# Reading an antibody interface on a bacterial FeoA-like domain

A tyrosine sits on a strand near the end of this small target, offering a ring to pack against and a hydroxyl for hydrogen bonding. The target is a bacterial ferrous iron transporter FeoA-like domain-containing protein, and the binder is an antibody Fv.

Target sequence: MMPLSSVPPGKYRIAEIAGGRNFLMRLSNMGVLKGDMITVIKPAPGPVIIAKGQTRIGIGPGMANRIYVVPQA

Starting Fv: VH: QVQLVQSGAEVKKPGASVKVSCKAFGYTFTKLLIHWVRQAPGQGLEWVGWIDPNTGYANYAQKFQGRVTMTRDTSISTAYMELSRLRSDDTAVYYCARLSLLRRGYPALDYWGQGTMVTVSS VL: DIQMTQSPSSVSASVGDRVTIACRASQSISKLLNWYQQRPGKAPQLLIYAASRLQSGVPSRFSGSGSGTDFTLTINSLQPEDFATYYCQQAYNSRLTFGGGTKLEIK

The predicted pose of the binder on its target:
Amino acid sequence: MMPLSSVPPGKYRIAEIAGGRNFLMRLSNMGVLKGDMITVIKPAPGPVIIAKGQTRIGIGPGMANRIYVVPQA
Amino acid sequence: QVQLVQSGAEVKKPGASVKVSCKAFGYTFTKLLIHWVRQAPGQGLEWVGWIDPNTGYANYAQKFQGRVTMTRDTSISTAYMELSRLRSDDTAVYYCARLSLLRRGYPALDYWGQGTMVTVSS
Amino acid sequence: DIQMTQSPSSVSASVGDRVTIACRASQSISKLLNWYQQRPGKAPQLLIYAASRLQSGVPSRFSGSGSGTDFTLTINSLQPEDFATYYCQQAYNSRLTFGGGTKLEIK
């Protein structure tokens, strides 16, 4: 399991989010939840761009450091 | 050369605490998670938890929640695991290991410390 | 937590034999399964990652296979230095778990 800010492009599952209720709610409002299947389109440095289905989401570095992922086939 | 070097053996009485160190060499310490794994004599490997050295965020196995604390000091590239309220069944070798992304981003514990024997006896 | 069941718990074999070790996960873990070798008195060493990929420096007589819940480690043409305990480990979630280990004894 690795921080979202450290992974190359590919398919991942969000395994852990390091934050309290307010942080989890912010991510949820962006459509980002623990357990989600995502594709990393553009890795760090800078914002991490992910795809979740047809939706693309930009994740700033501070947030990406607190989202932890595992690779998916 | 990547290396994890742990502190020396400890002998403790029940109820005490122990703090094991793990110093990283040969890579950027803040880039990879550090996992702690223990092994009681003659037994298998048991995961204790992990720390992200970049953020200080840690995650613990349920059986250790409330008794274990993982910290780090980035200025000396060192991770720590502290276990409190020790019991005789905490007697084990405690390993640190780094979690690396290998080919195609697959995670594995590719480098391990030499282990730290912690003995808890009355 | 994901339970990892490893079998057999021990095996005796001769140099040159083919040995197969099984690992079963309590739920699907895709190919997020690693194998470690631990020689007596030493730290574990990574042998195989992603179910089937050999770590650098690991001899080609080692192979891994499987996906989902059922995985195997195979040693072709067993050598004396392969006397060790072998552990599987899932990396599917944030909370790692290991199999119980398989002790390989050479006759």

Every structure and outcome here comes from computational assessment of the interface, with nothing measured by experiment. Numbering runs sequentially along each chain, and binder residues carry the label VH or VL. Each mutant is compared with the parent sequence, the best design up to that point.

## The target's N-terminus and neighbouring strands

VH L33F/L101V is less likely to bind, by the model. In the parent sequence, VH L33 rests on target M1, and VH L101 on target M2 and V7. Enlarging one leucine and shortening the other may spoil this nonpolar fit, but the mutant cannot be placed reliably enough to tell.

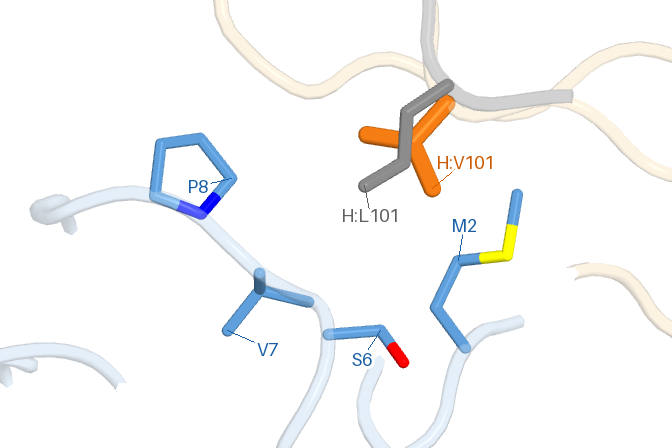
VH L101V is overlaid on the parent pose, with the old side chain gray, the new one orange, and target M2, S6, V7 and P8 blue. Here and below, any dashes link polar atoms that lie close in one sampled model; some don't hold up in repeat predictions, and the text doesn't count them.

VH D52S/L99E also lowers the predicted chance of binding. VH D52 hydrogen-bonds to the tyrosine, target Y68, while VH L99 lies against target M1 and M2. The new pose is uncertain, but serine may fall short of Y68, and glutamate would put a charge against methionines.

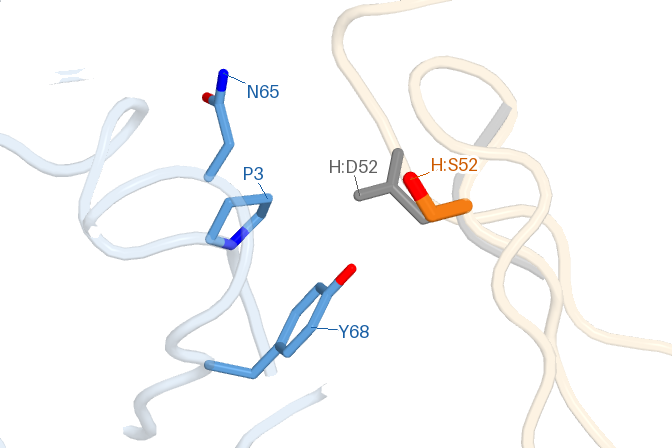
VH D52S is overlaid on the parent pose near target P3, N65 and Y68.

VH G105L with VL K31Y/Y92L comes out less likely to bind, and its placement is unresolved. Of the original residues, only VL Y92 is firmly engaged, leaning on target R13 and forming a backbone hydrogen bond with it. Losing that ring may hurt, as may adding bulk where VH G105 grazes target P8 and P71.

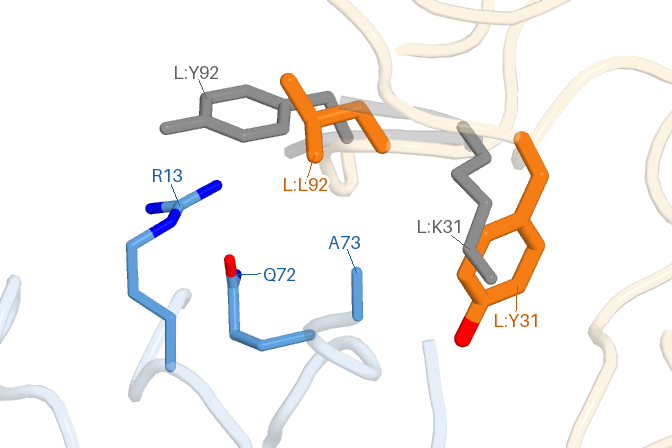
VL Y92L and K31Y appear with target R13, Q72 and A73.

## CDR-H2 beside the target helix

VH T55I is far more likely to bind, by the model, and becomes the parent sequence. The threonine's hydrogen bond to target Y68 gives way to isoleucine packing against target R66, in a helix. Arginine has a long nonpolar stem, which plausibly suits a hydrophobic neighbour. Elsewhere, VL L32 gains contact with target V70, and VH Y57 leaves target Y68.

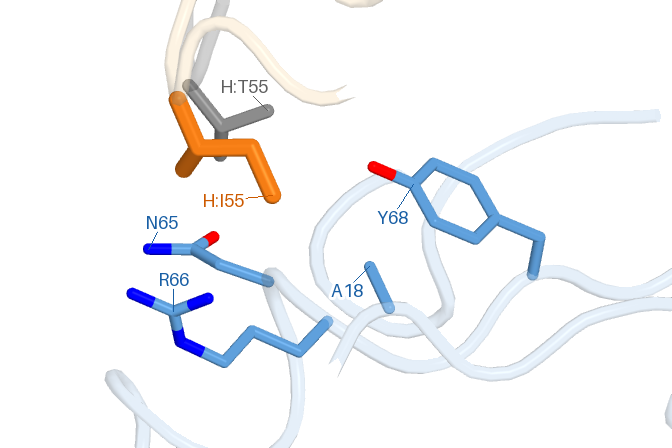
VH T55I appears with target A18, N65, R66 and Y68.

With VH Y57N/P107L, modelled binding becomes much less likely. VH Y57 hydrogen-bonds to target E16 and covers A18, while VH P107 meets target M1 and P71. The mutant gives up both a broad ring and a rigid loop residue, and no dependable pose emerges.

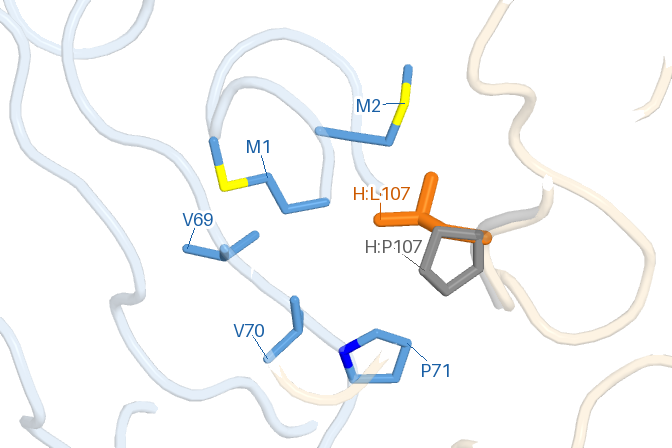
VH P107L is overlaid on the parent pose near target M1, M2, V70 and P71.

## CDR-H3 and the rim of the site

VH N54S/L101T/Y106A is predicted to be more likely to bind, and all three swaps carry forward. VH T101 keeps the leucine's contact with target M2 but drops V7. VH A106 only brushes target P71, where the tyrosine packed, and VH S54 loses a faint contact with target N65. Smaller side chains may let CDR-H3 settle more comfortably, though this mutant cannot divide the credit.

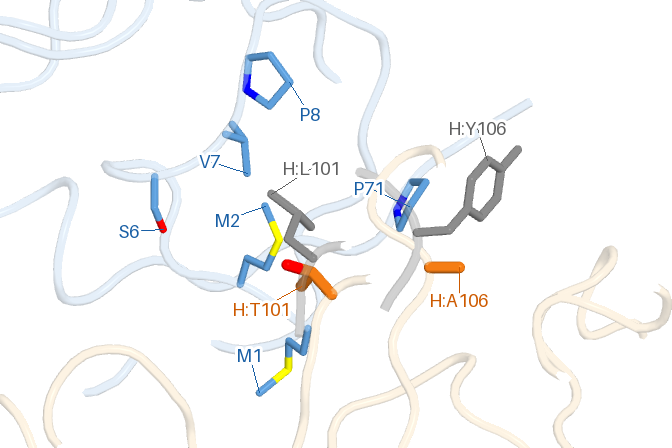
VH L101T and Y106A appear with target M2, V7, P8 and P71.

VH S54N with VL N93S raises the modelled likelihood of binding and gives the next parent sequence. The restored VH N54 grazes target N65, and VL S93 grazes target R13, where neither predecessor holds a steady contact. Such light touches do not explain the gain.

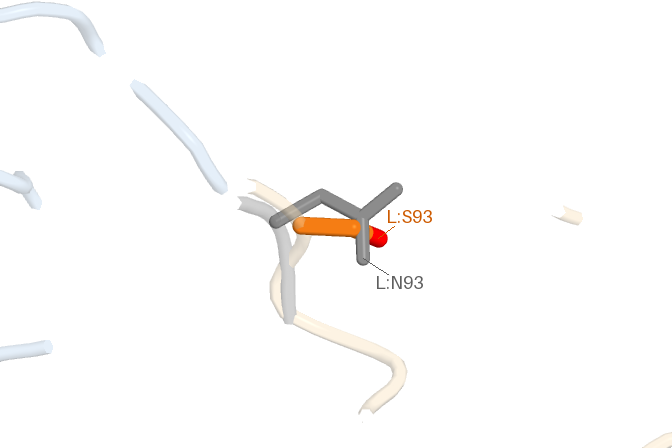
VL N93S is shown with no target residue close enough to draw.

VH T101L is far less likely to bind, by the model. Leucine keeps target M2 and regains V7, while VH L33 picks up target M1 and VH Y57 picks up target E16 and Y68. However, VL L32 loses target V70, and VL S94 stops packing against target E16. This single swap shows a preference for threonine, perhaps because the larger leucine shifts how VL sits.

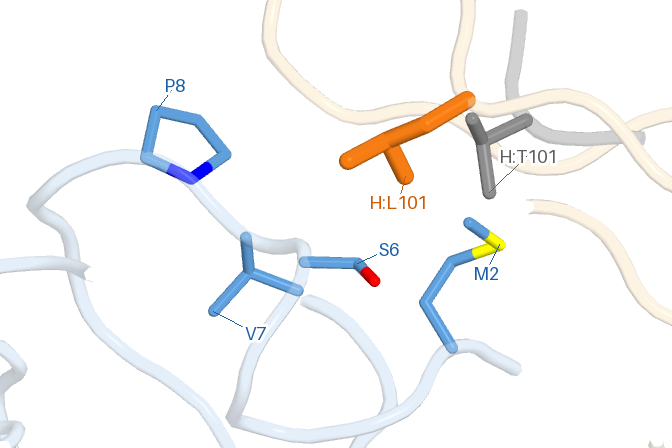
VH T101L appears with target M2, S6, V7 and P8.

## CDR-H2 and CDR-L3 across the helix and strands

VH I55Y makes binding much less likely in the prediction. Isoleucine fits against target R66, whereas the tyrosine mutant has no trustworthy placement. The ring may be too large for the space beside the helix.

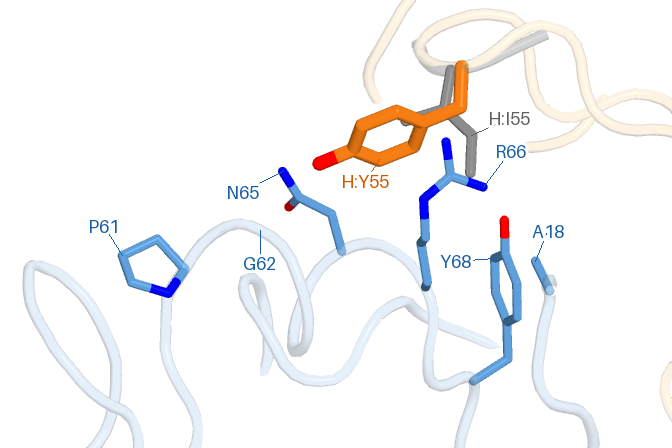
VH I55Y is overlaid on the parent pose near target N65, R66 and Y68.

The model rates VH W50K/Y57K far less likely to bind. VH W50 spans target M1, E16 and Y68, and VH Y57 covers target A18. Lysine might seem a natural partner for E16, but no clear pose results, and flexible charged chains probably replace flat aromatic surfaces poorly.

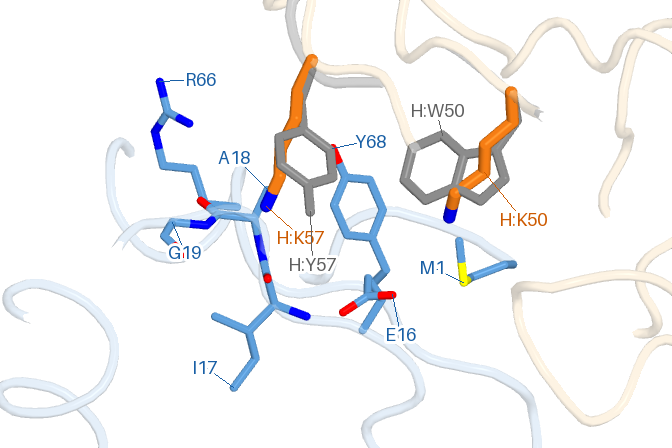
VH W50K and Y57K are overlaid on the parent pose near target M1, E16, A18 and Y68.

VL Y92F/S94R sharply reduces the predicted chance of binding. VL F92 keeps the backbone hydrogen bond to target R13 but loses the packing. VL R94 still touches target M1, yet gives up serine's packing and hydrogen bond with target E16 and comes near the like charge of target K34. VH Y57 engages E16 as VH W50 leaves it, and VL L32 loses target V70. Crowding and repulsion are plausible causes, though neither swap is tested alone.

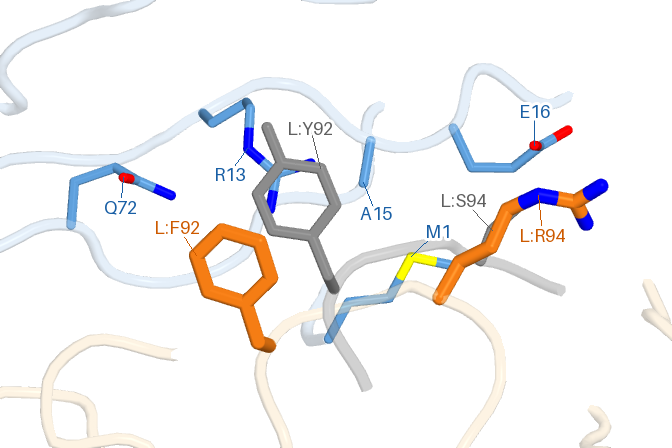
VL S94R and Y92F appear with target M1, R13, A15 and E16.

VH D52E with VL S94R is also far less likely to bind, by the model. Both swaps lengthen short hydrogen-bonding residues, with VH D52 facing target Y68 and VL S94 facing target E16. The pose is unresolved, so excess length is only a possible explanation.

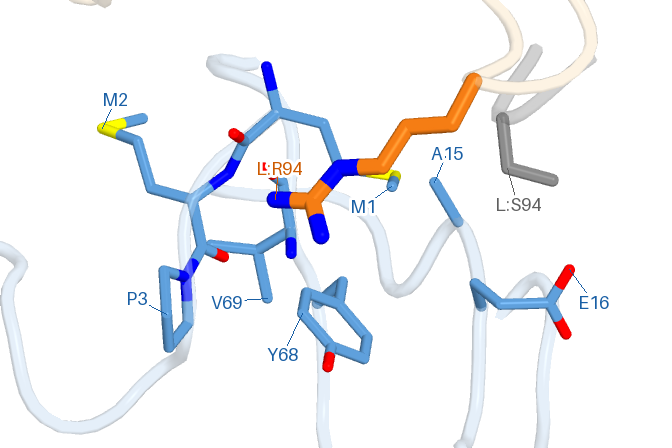
VL S94R is overlaid on the parent pose near target M1, A15, E16 and Y68.

For VH N54S/Y57N with VL S94A, computed binding is much less likely, and the new contacts are uncertain. Alanine lacks the hydroxyl that VL S94 offers target E16, and asparagine has less surface than VH Y57 to lay over target A18. VH N54 only skims target N65, so its loss may matter less.

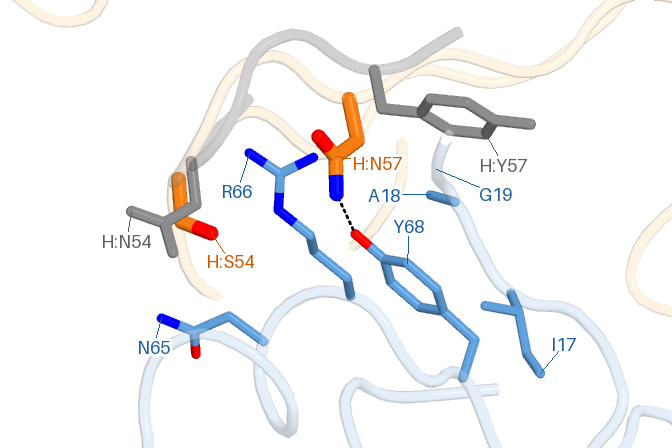
VH Y57N and N54S appear with target A18, N65, R66 and Y68.

## Around target Y68, V70 and P71

VH T101Y/P107L is predicted to be far less likely to bind. VH Y101 adds target P8 to its M2 contact, and VH L107 adds target M1 and M2 to P71. VH L33 and Y57 gain contacts too, but VL L32 and S94 lose their packing against target V70 and E16, respectively. A bulkier CDR-H3 may gain contact at the expense of VL.

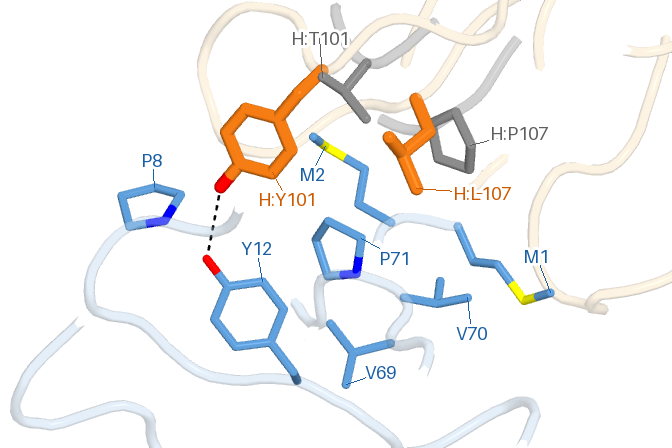
VH P107L and T101Y appear with target M1, M2, P8 and P71.

VH I55L/Y57S with VL S93L leaves the Fv much less likely to bind, by the model. The swaps reshape the side chain against target R66, remove the ring over target A18 and add bulk near target R13. Without a reliable pose, the contacts cannot say which matters most.

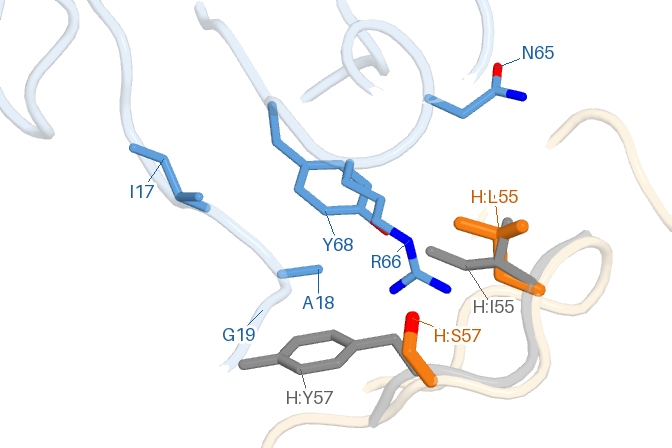
VH I55L and Y57S are overlaid on the parent pose near target A18, R66 and Y68.

VH D52Q greatly lowers the modelled likelihood of binding. Aspartate both packs against and hydrogen-bonds to target Y68, while the longer, neutral glutamine yields no settled placement. Serine and glutamate also appear here in losing mutants, which is consistent with a need for both aspartate's length and its charge.

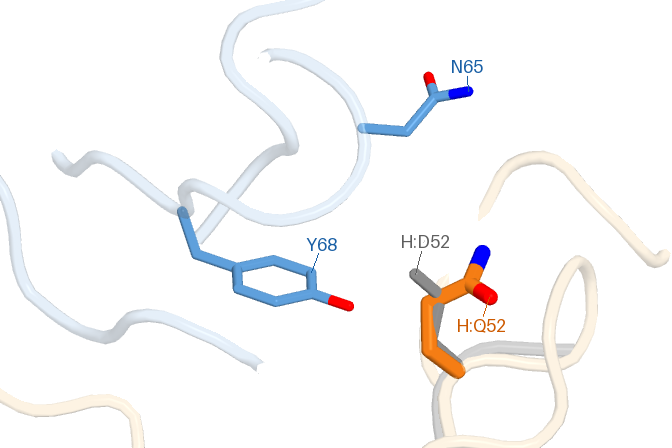
VH D52Q is overlaid on the parent pose near target N65 and Y68.

By the model, VH P107F is far less likely to bind. Proline rests on target P71, whereas phenylalanine also spreads over M1, M2 and V70. Although VH L33 and Y57 gain contacts, VH T101 loses target M2, VL L32 loses target V70, and VL S94 loses its hydrogen bond to target E16. The ring seems to displace its neighbours.

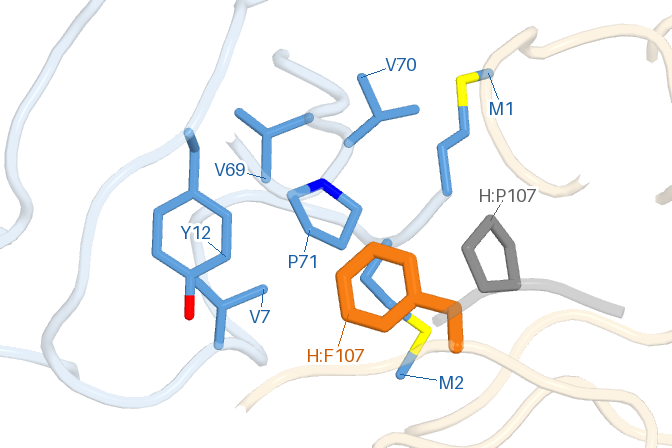
VH P107F appears with target M1, M2, V70 and P71.

VL L32Y makes predicted binding much less likely. This CDR-L1 leucine lies against target V70, and the tyrosine meets target P71 instead. A compact aliphatic side chain probably fits the valine better than a long ring does.

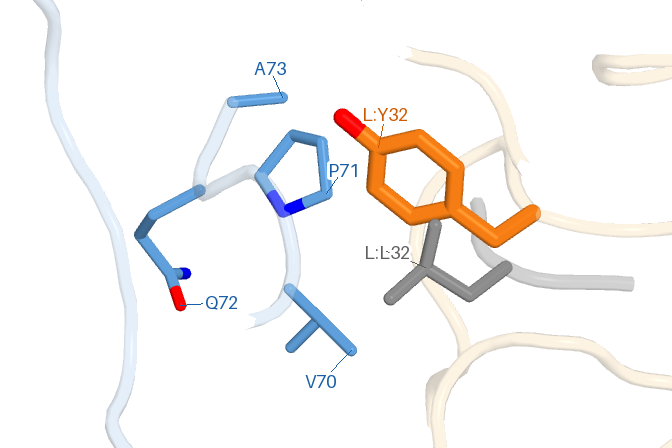
VL L32Y appears with target V70, P71, Q72 and A73.

## The whole interface

The best design carries VH T55I/L101T/Y106A and VL N93S. By the model, it is far more likely to bind than the starting Fv, and its interface is confidently predicted.

Final Fv: VH: QVQLVQSGAEVKKPGASVKVSCKAFGYTFTKLLIHWVRQAPGQGLEWVGWIDPNIGYANYAQKFQGRVTMTRDTSISTAYMELSRLRSDDTAVYYCARLSTLRRGAPALDYWGQGTMVTVSS VL: DIQMTQSPSSVSASVGDRVTIACRASQSISKLLNWYQQRPGKAPQLLIYAASRLQSGVPSRFSGSGSGTDFTLTINSLQPEDFATYYCQQAYSSRLTFGGGTKLEIK

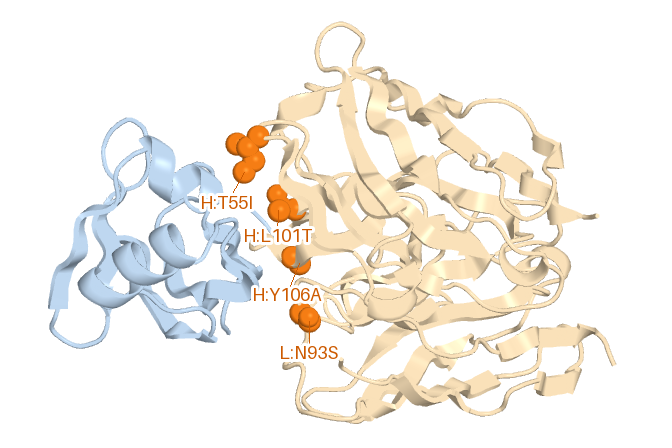
The final complex shows the target in pale blue and the binder in pale orange, with side chains that differ from the start as orange spheres.

In CDR-H2, the predictions favor aspartate at VH 52 for target Y68 and a medium-sized hydrophobic residue, isoleucine, at VH 55 for target R66. They also favor keeping the rings of VH W50, over target M1, E16 and Y68, and VH Y57, over target A18, though that evidence comes from combined swaps. Target E16 takes hydrogen bonds from small polar residues, VL S94 and the untested VH N59, while VL Y92 lies against target R13.

Around the target's two ends, the predictions favor compact side chains: VH L99 on M1, VH T101 on M2, VH P107 on P71 and VL L32 on V70. They argue against larger residues at VH 52, 101 and 107, against tyrosine at VH 55 or VL 32 and, less directly, against new charges at VH 50, 57 and 99 or VL 94. Extra VH contacts are a poor trade in these models when they cost VL its hold on target V70 and E16.